# Designing a nanobody against a carrier domain-containing protein

The target was a carrier domain-containing protein from Gammaproteobacteria.

Target sequence: MNYEQLAKSILAKSLNIPENDIKSTHTINDLKDIDSVEFATLVAAIEKYTKTPIPVEDLLTIDTVHQIAKILEKNT

Starting nanobody, numbered sequentially along the chain: DVQLQASGGGSVQAGGSLRLSCVASQNILSFFITGWYRQVPGSQRERVALIYGERTYYAGSVEGRFTISRDNAKNSIYLQMNNLKPEDSAVYYCRAHGRGDYWGQGTQVTVSS

Structure prediction before any mutation:
């Protein structure tokens, strides 16, 4: 599975932006200015694929699209 | 802007207990990754315990002895520290991480043998 492509797909849907505009080096803030509630919604969207809650210490690492791909890879 | 005020430190003998409190100036604790760090002079701050929603994390050295909790009505998080050891002696800082990154001033914990 291409976890970078999956991360981009999740972000495109969650943030309502074109998937082709998303690069692996983008931060979430590069794509959209989201608040803490929107962040929690994004975490829930990722967890649909991981099937288990993301450990809180891993949530601290979420910044770039690449880091989301690493979380998906680690937890699937 | 968020301000965090930590309290509850003090001196105890090994085997004793303390409860730390951290009060936030705004109702933000359920939306931030919050928790406790500690620092011994000359060392980096180390992560002790975190809470986010229903999720918790504990450092291996404190697991089973420390309990983090949150009271949203009081805008507070707590650290219950049981069976304290001399190596737990440090300045304890609370942190809130989310849309910003905020730290309390710290509270000293000293455990004597």
């Amino acid at each position: 599975m291409n976890y970078e492509q999956l991360a981009k797909s999740i972000l495109a849907k969650s943030l309502n932006i074109p998937e082709n505009d998303i690069k692996s080096t983008h931060t979430i803030n590069d794509l959209k200015d989201i608040d803490s509630v929107e962040f929690a919604t994004l975490v829930a969207a990722i967890e649909k694929y991981t099937k288990t809650p993301i450990p809180v210490e891993d949530l601290l690492t979420i910044d770039t699209v690449h880091q989301i791909a690493k979380i998906l890879e680690k937890n699937t | 802007d968020v301000q965090l005020q930590a309290s509850g430190g003090g001196s105890v003998q090994a085997g004793g207990s303390l409860r730390l409190s951290c009060v936030a100036s705004q109702n933000i604790l359920s939306f931030f990754i919050t928790g406790w760090y500690r620092q011994v002079p000359g060392s980096q701050r180390e992560r002790v315990a975190l809470i986010y929603g229903e999720r918790t994390y504990y450092a291996g050295s404190v697991e089973g002895r420390f309990t983090i909790s949150r009271d949203n009505a009081k805008n507070s998080i707590y650290l219950q520290m049981n069976n304290l050891k001399p190596e737990d002696s440090a300045v304890y800082y609370c942190r809130a991480h989310g849309r910003g990154d905020y730290w309390g001033q710290g509270t000293q914990v000293t455990v004597s043998s």

All structures and effects on binding described here were predicted by computer, and none was measured in the laboratory.

## Trial 1: Leu50Tyr

Leu50Tyr weakened the modelled interaction relative to the reference, meaning the best design so far, which here was the starting nanobody. Leu50, in the binder's CDR2 loop, had rested against target Val56 and Leu60. The tyrosine variant could not be placed on the target with confidence, so its contacts were unknown. A larger ring ending in a hydroxyl may have fitted poorly between these aliphatic side chains. Leucine stayed.

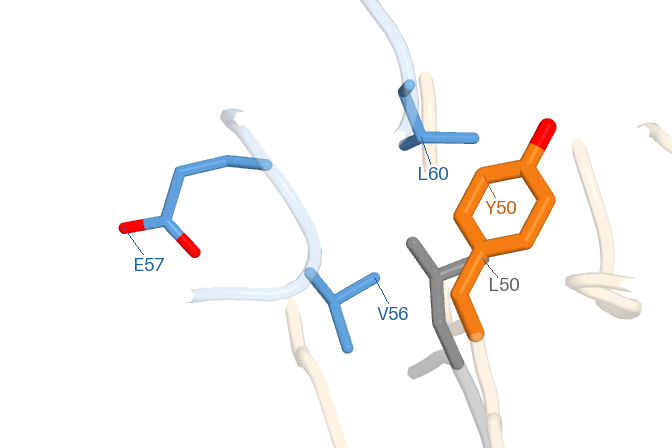
Leu50Tyr near target Val56, Glu57 and Leu60, with the old side chain gray, the new one orange and target residues blue. Dashes in these pictures mark polar contacts in a single prediction; the text goes by what most predictions agree on, which may be fewer bonds.

## Trial 2: Phe31Ala/Leu50Arg/Tyr57Arg

With Phe31Ala/Leu50Arg/Tyr57Arg, computed binding went down. In the reference, Phe31 of CDR1 lay against target Ser36 and Val37 and hydrogen-bonded to Ser36 through its backbone. In CDR2, Leu50 met target Val56 and Leu60, while Tyr57 touched target Glu57. The variant gave no reliable pose. Losing an aromatic ring or bringing a charge to a hydrophobic patch could each have been costly, but their effects could not be separated. All three changes were dropped.

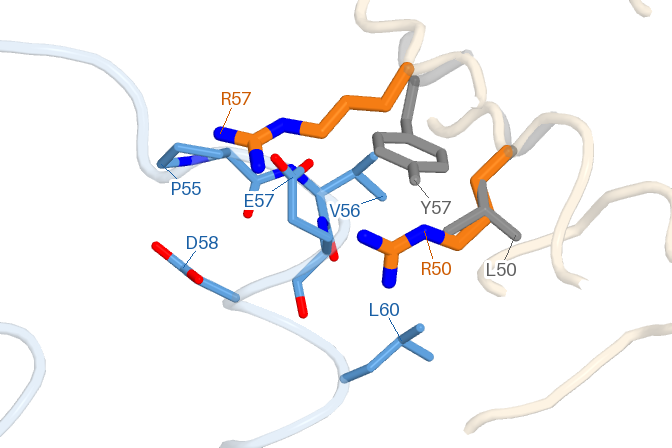
Leu50Arg and Tyr57Arg laid onto the earlier pose, near target Pro55, Val56, Glu57, Asp58 and Leu60.

## Trial 3: Phe32Thr

Phe32Thr was expected to reduce affinity. This CDR1 phenylalanine only grazed target Ser36, yet with threonine the arrangement of the complex became uncertain. So small a contact did not explain the loss, although the ring might have helped to shape the loop. The reference kept Phe32.

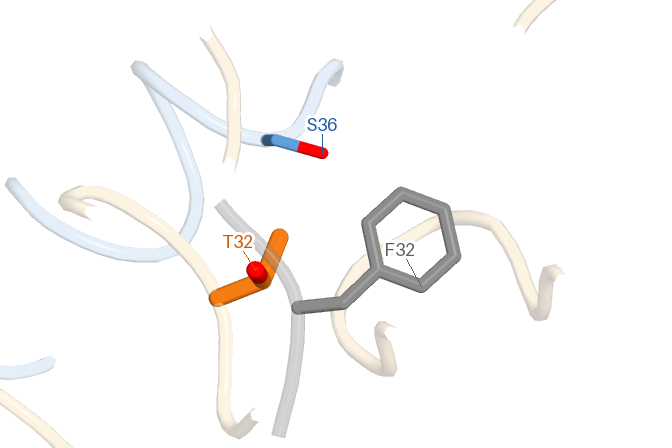
Phe32Thr beside target Ser36.

## Trial 4: Arg55Trp

The modelled interaction got weaker with Arg55Trp. Arg55 in CDR2 had formed a salt bridge with target Glu47, hydrogen-bonded to the backbone of target Ile54 and leaned on target Leu59. No dependable pose emerged for the variant. Tryptophan offers ample nonpolar surface but no positive charge, so the missing salt bridge was a plausible cause. Arginine was retained.

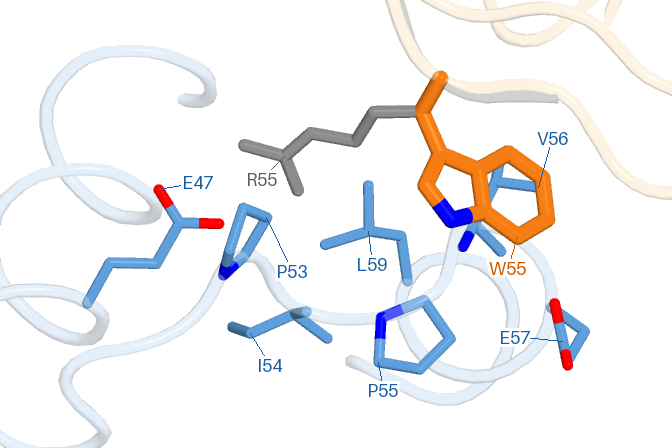
Arg55Trp laid onto the earlier pose, with target Glu47, Ile54, Leu59 and neighboring residues.

## Trial 5: Tyr57Leu

Tyr57Leu lowered computed binding. The binder's Tyr57 had lain against the target's Glu57, and the leucine variant had no trustworthy placement. A purely hydrocarbon side chain may have been less suited than a polar one to this spot beside an acidic residue. The change was discarded.

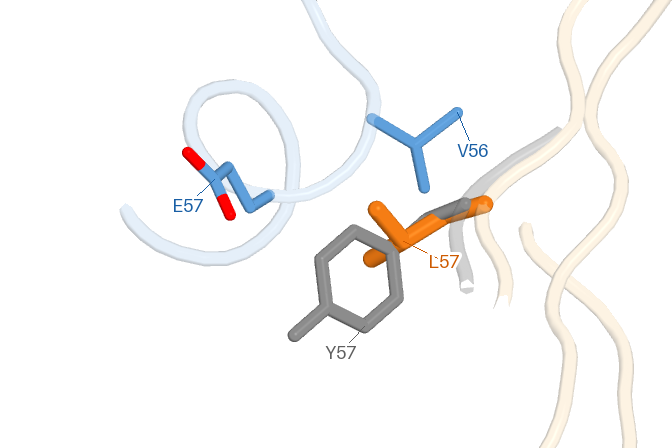
Tyr57Leu near target Val56 and Glu57.

## Trial 6: Tyr52Phe

Tyr52Phe was expected to enhance affinity by a large margin. Tyr52 in CDR2 had contacted only target Leu59. The nanobody now settled into a different pose, in which Phe52 reached target Phe39 and Ala40 as well. The two side chains differ by just a hydroxyl, which is costly to bury without a hydrogen-bond partner. Removing it probably let the ring sit more fully on this nonpolar surface.

The shift also affected other binder residues. Leu29 gained a backbone-to-backbone hydrogen bond with target Ser36, and Phe32 came against target Ile28 and Ile34. Phe31 lost its close packing with Ser36, and Arg55 left target Ile54 and Leu59. This variant became the reference.

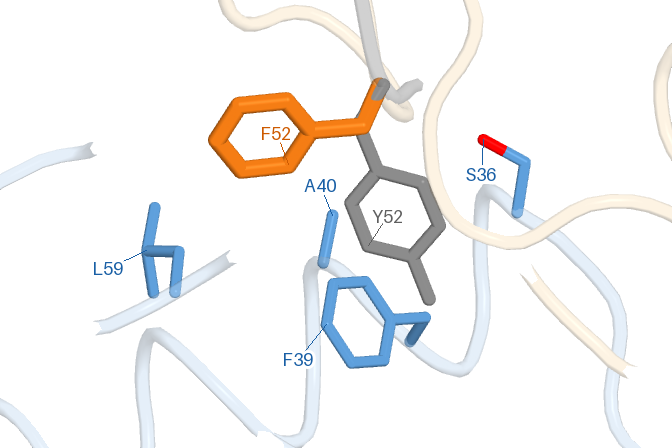
Tyr52Phe with the old binder laid onto the new pose, showing target Ser36, Phe39, Ala40 and Leu59.

## Trial 7: Gly53Ser

Computed binding stayed about level with Gly53Ser. The backbone of Gly53 in CDR2 had hydrogen-bonded to target Ser36, whereas serine merely brushed target Ala40. In CDR1, Leu29 gained a backbone hydrogen bond to Ser36, and Phe32 met target Asp35. However, Phe32 lost target Ile28 and its own bond to Ser36, and binder Ile33 lost target Phe39. The gains and losses apparently balanced, and glycine remained.

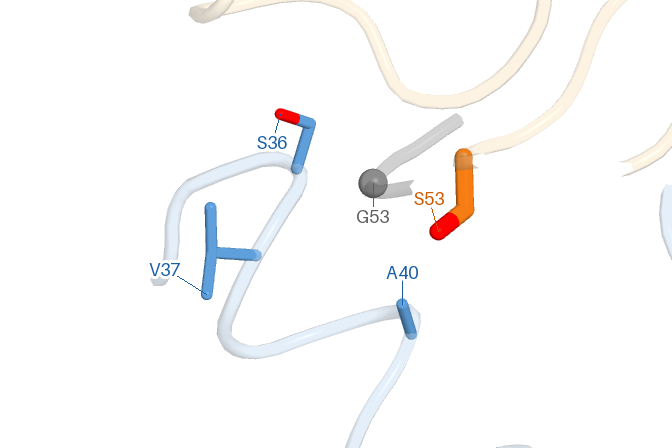
Gly53Ser near target Ser36, Val37 and Ala40.

## Trial 8: Arg99Ser

Arg99Ser made the modelled interaction weaker. From CDR3, Arg99 had formed a salt bridge with target Asp33, touched Asn29 and hydrogen-bonded to the backbone of Ile34. Serine instead contacted target Asp35 and Ser36, bonding to the backbone of the latter.

The pose moved too. Binder Phe31 and Phe32 settled against target Ser36, and Phe31 against Val37, but Phe32 left Ile28 and Ile34, and binder Leu29 lost its backbone pairing with Ser36. The long, charged arginine seemed to anchor the nanobody in a way that a short, neutral side chain could not, and it was kept.

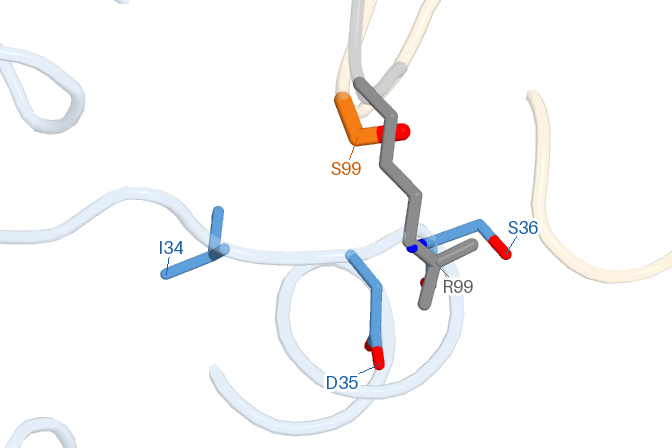
Arg99Ser with the old binder laid onto the new pose, showing target Ile34, Asp35 and Ser36.

## Trial 9: Phe31Gly

Computed binding fell sharply with Phe31Gly. In the reference, this CDR1 residue made only glancing contact with target Asp35 and Ser36, too little to account for such a drop. The variant's position on the target could not be established. Glycine removes the side chain and frees the backbone, so it may have loosened the loop that presented Phe32 and Ile33. The change was not adopted.

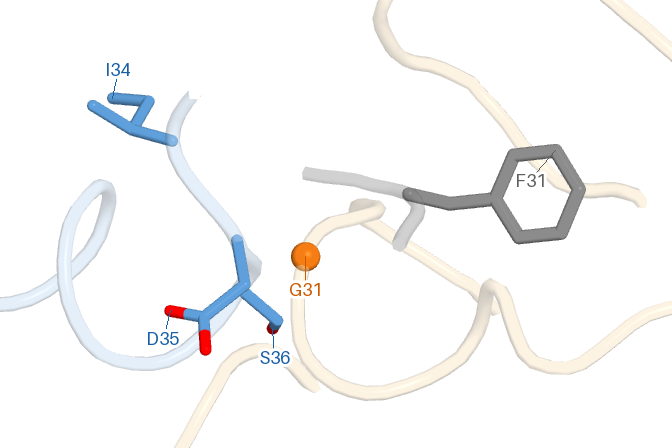
Phe31Gly laid onto the earlier pose, near target Ile34, Asp35 and Ser36.

## Trial 10: Leu29Ser

Leu29Ser strengthened the modelled interaction. Both residues made the same backbone-to-backbone hydrogen bond from CDR1 to target Ser36, so the contacts did not explain the gain. Leucine's hydrophobic side chain had no packing partner on the target, and a smaller one may have been easier to accommodate. Ser29 was carried into the new reference.

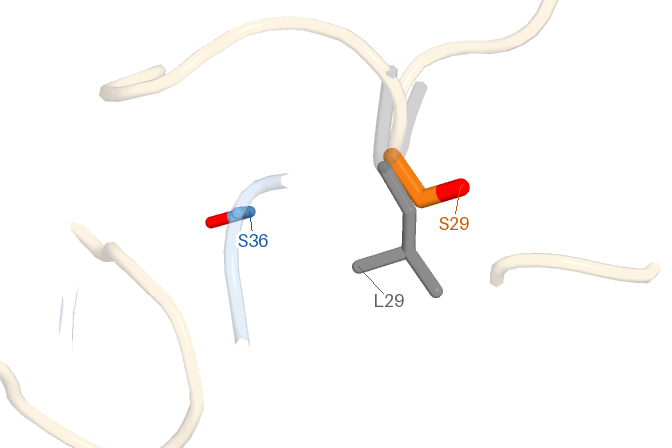
Leu29Ser beside target Ser36.

## Trial 11: Arg55Lys

Arg55Lys was expected to reduce affinity. The CDR2 arginine had held a salt bridge with target Glu47, while lysine barely reached Glu47 and Ala40. Positive charge alone was therefore not enough. Arginine is longer, and its flat guanidinium group can donate several hydrogen bonds to a carboxylate, which probably mattered here. Having outperformed both tryptophan and lysine in the predictions, Arg55 stayed.

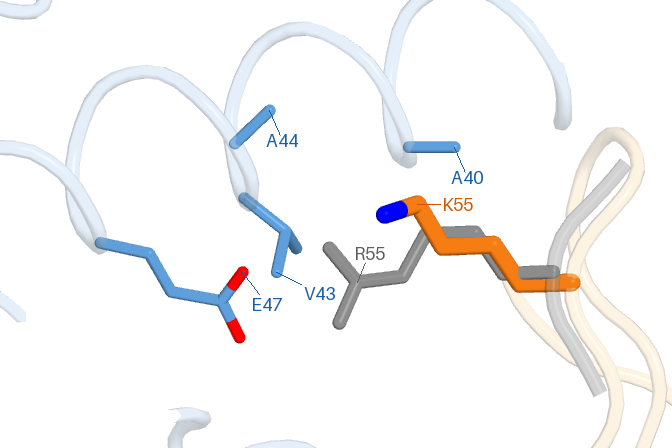
Arg55Lys near target Ala40, Val43, Ala44 and Glu47.

## Trial 12: Phe32Arg

Phe32Arg sent computed binding down. By now the binder's Phe32 nestled among target Ile28, Ile34 and Phe39, with its backbone bonded to Ser36. Of these, arginine kept only Phe39, and it added a hydrogen bond to the backbone of target Ile62.

Elsewhere, binder Phe31 gained a backbone pairing with target Ser36, and Arg99 drew closer against target Asp33. Binder Ile33 lost target Leu59 and Leu60, and framework Arg47 lost a salt bridge with target Glu57. The new polar contacts apparently did not repay the lost hydrophobic packing, so phenylalanine was retained.

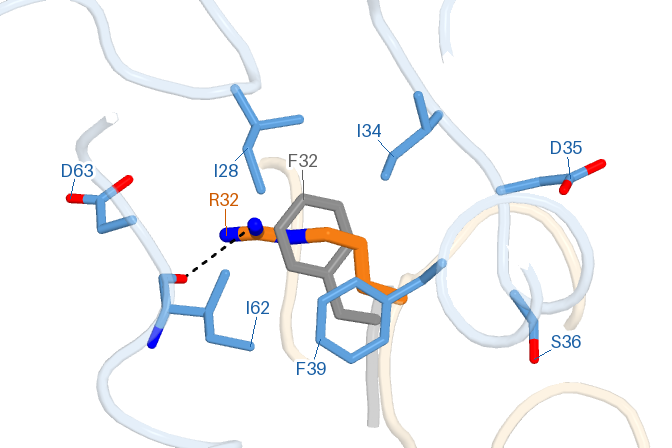
Phe32Arg among target Ile28, Ile34, Ser36, Phe39, Ile62 and nearby residues.

## Trial 13: Gly53Phe

Gly53Phe left the modelled interaction essentially unchanged. The new CDR2 ring rested on target Ala40, replacing glycine's backbone hydrogen bond to Ser36. Binder Phe52 gained target Val43, Ser29 gained a backbone bond to Ser36, and Phe32 touched target Asp35. As with serine at position 53, Phe32 lost Ile28 and its bond to Ser36, and Ile33 lost target Phe39. Extra packing in CDR2 seemed to be offset in CDR1, and the reference stood.

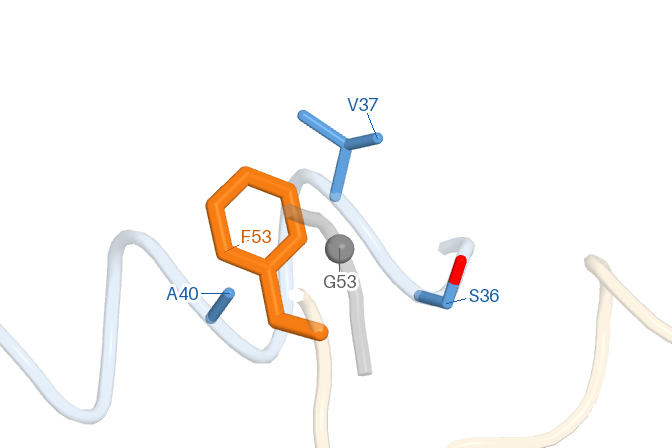
Gly53Phe near target Ser36, Val37 and Ala40.

## Trial 14: Gly53Tyr

With Gly53Tyr, expected affinity was about the same as the reference's. Tyrosine also gave up glycine's bond to target Ser36 and lay on Ala40, while binder Phe52 reached target Val43. Binder Ser29 exchanged its bond with the Ser36 backbone for one with the side chain. Phe32 again gained target Asp35 at the expense of Ile28 and its Ser36 bond. Position 53 thus tolerated small and large side chains without a net benefit, and Gly53 stayed.

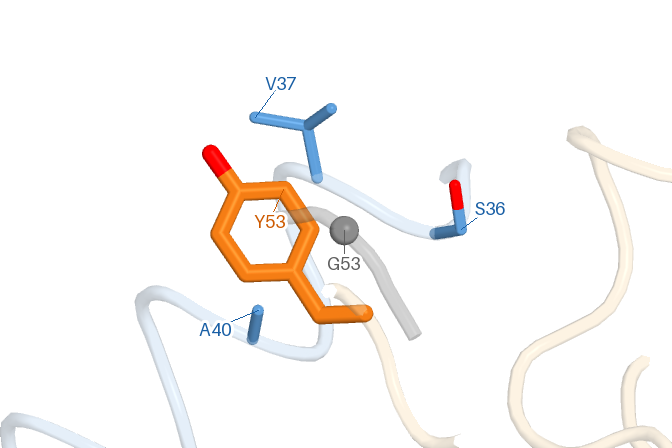
Gly53Tyr near target Ser36, Val37 and Ala40.

## Trial 15: Ser29Gly/Tyr57Asp/His97Leu

Computed binding went up with Ser29Gly/Tyr57Asp/His97Leu. In CDR1, Gly29 preserved the backbone pairing with target Ser36, which needs no side chain. In CDR2, Asp57 touched target Val56, as tyrosine had in the reference. In CDR3, Leu97 kept histidine's contact with target Leu60 but lost the hydrogen bond to its backbone.

Binder Phe31 gained a backbone-to-backbone bond with target Ser36, while framework Arg47 lost both its salt bridge with target Glu57 and its contact with Leu60. A more flexible CDR1 or a better nonpolar match to Leu60 might have helped, but no single change could be credited. All three entered the reference.

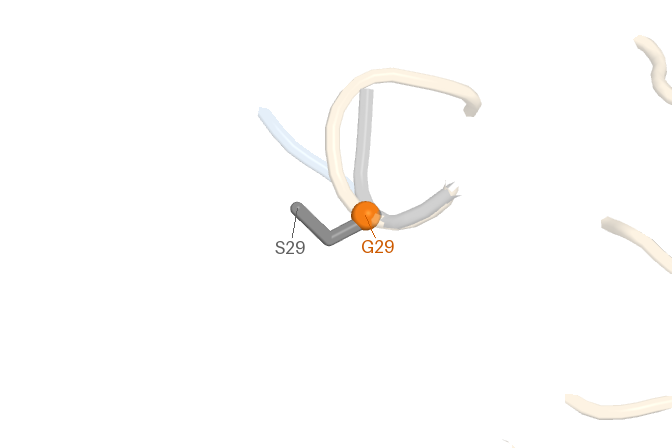
Ser29Gly, with no target residue close enough to be drawn.

## Trial 16: Leu97Ser

Leu97Ser had little effect on computed binding. Leucine in CDR3 had sat against target Leu60, which serine only skimmed. Binder Leu50 gained target Val56, while Phe31 lost its backbone pairing with target Ser36. This result suggested that hydrophobic bulk at position 97 was not essential. The reference kept Leu97.

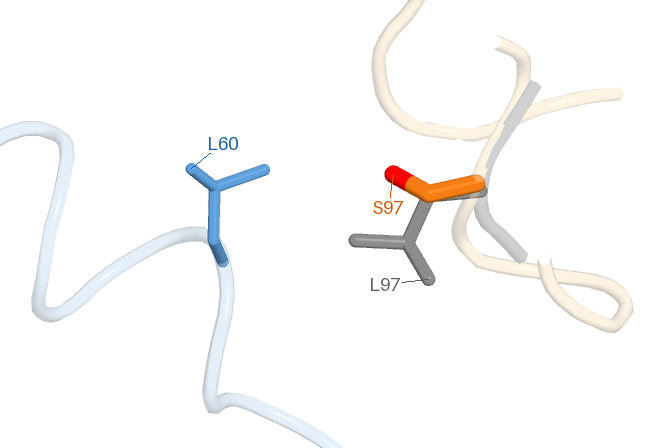
Leu97Ser beside target Leu60.

## The final design

The best design came from trial 15 and differed from the start by Leu29Gly/Tyr52Phe/Tyr57Asp/His97Leu. Its interface was modelled with confidence, and its predicted binding was far stronger than that of the starting nanobody.

Final sequence: DVQLQASGGGSVQAGGSLRLSCVASQNIGSFFITGWYRQVPGSQRERVALIFGERTDYAGSVEGRFTISRDNAKNSIYLQMNNLKPEDSAVYYCRALGRGDYWGQGTQVTVSS

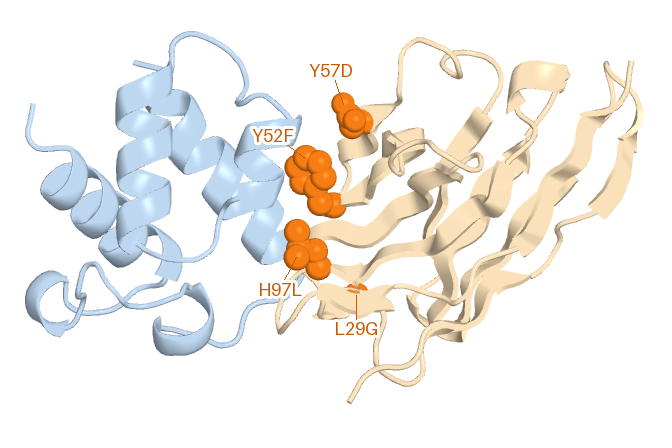
The whole final complex, with the target pale blue, the binder pale orange and side chains that differ from the start shown as orange spheres.

## What this target wants from a binder

The predictions favored a hydrophobic core. Binder Phe32 met target Ile28, Ile34 and Phe39, while Phe52, without tyrosine's hydroxyl, covered Phe39, Ala40 and Leu59. Binder Ile33, which was never varied, joined them against Phe39, Leu59 and Leu60, and Leu50 supplied a compact aliphatic partner for Leu60.

Around this core, the models favored two arginines, Arg55 for target Glu47 and Arg99 for target Asp33. Target Ser36 drew hydrogen bonds from the binder's backbone at positions 29, 31, 32 and 53. A small residue suited position 29, whereas position 31 did best with phenylalanine despite its modest side-chain contact. Positions 53 and 97 were permissive, and Asp57 was supported only as part of a combined change.

The predictions argued against polar or charged replacements for Phe32, tyrosine at 50 or 52, glycine at 31, leucine at 57 in the starting design, and giving up either arginine, even for lysine at 55.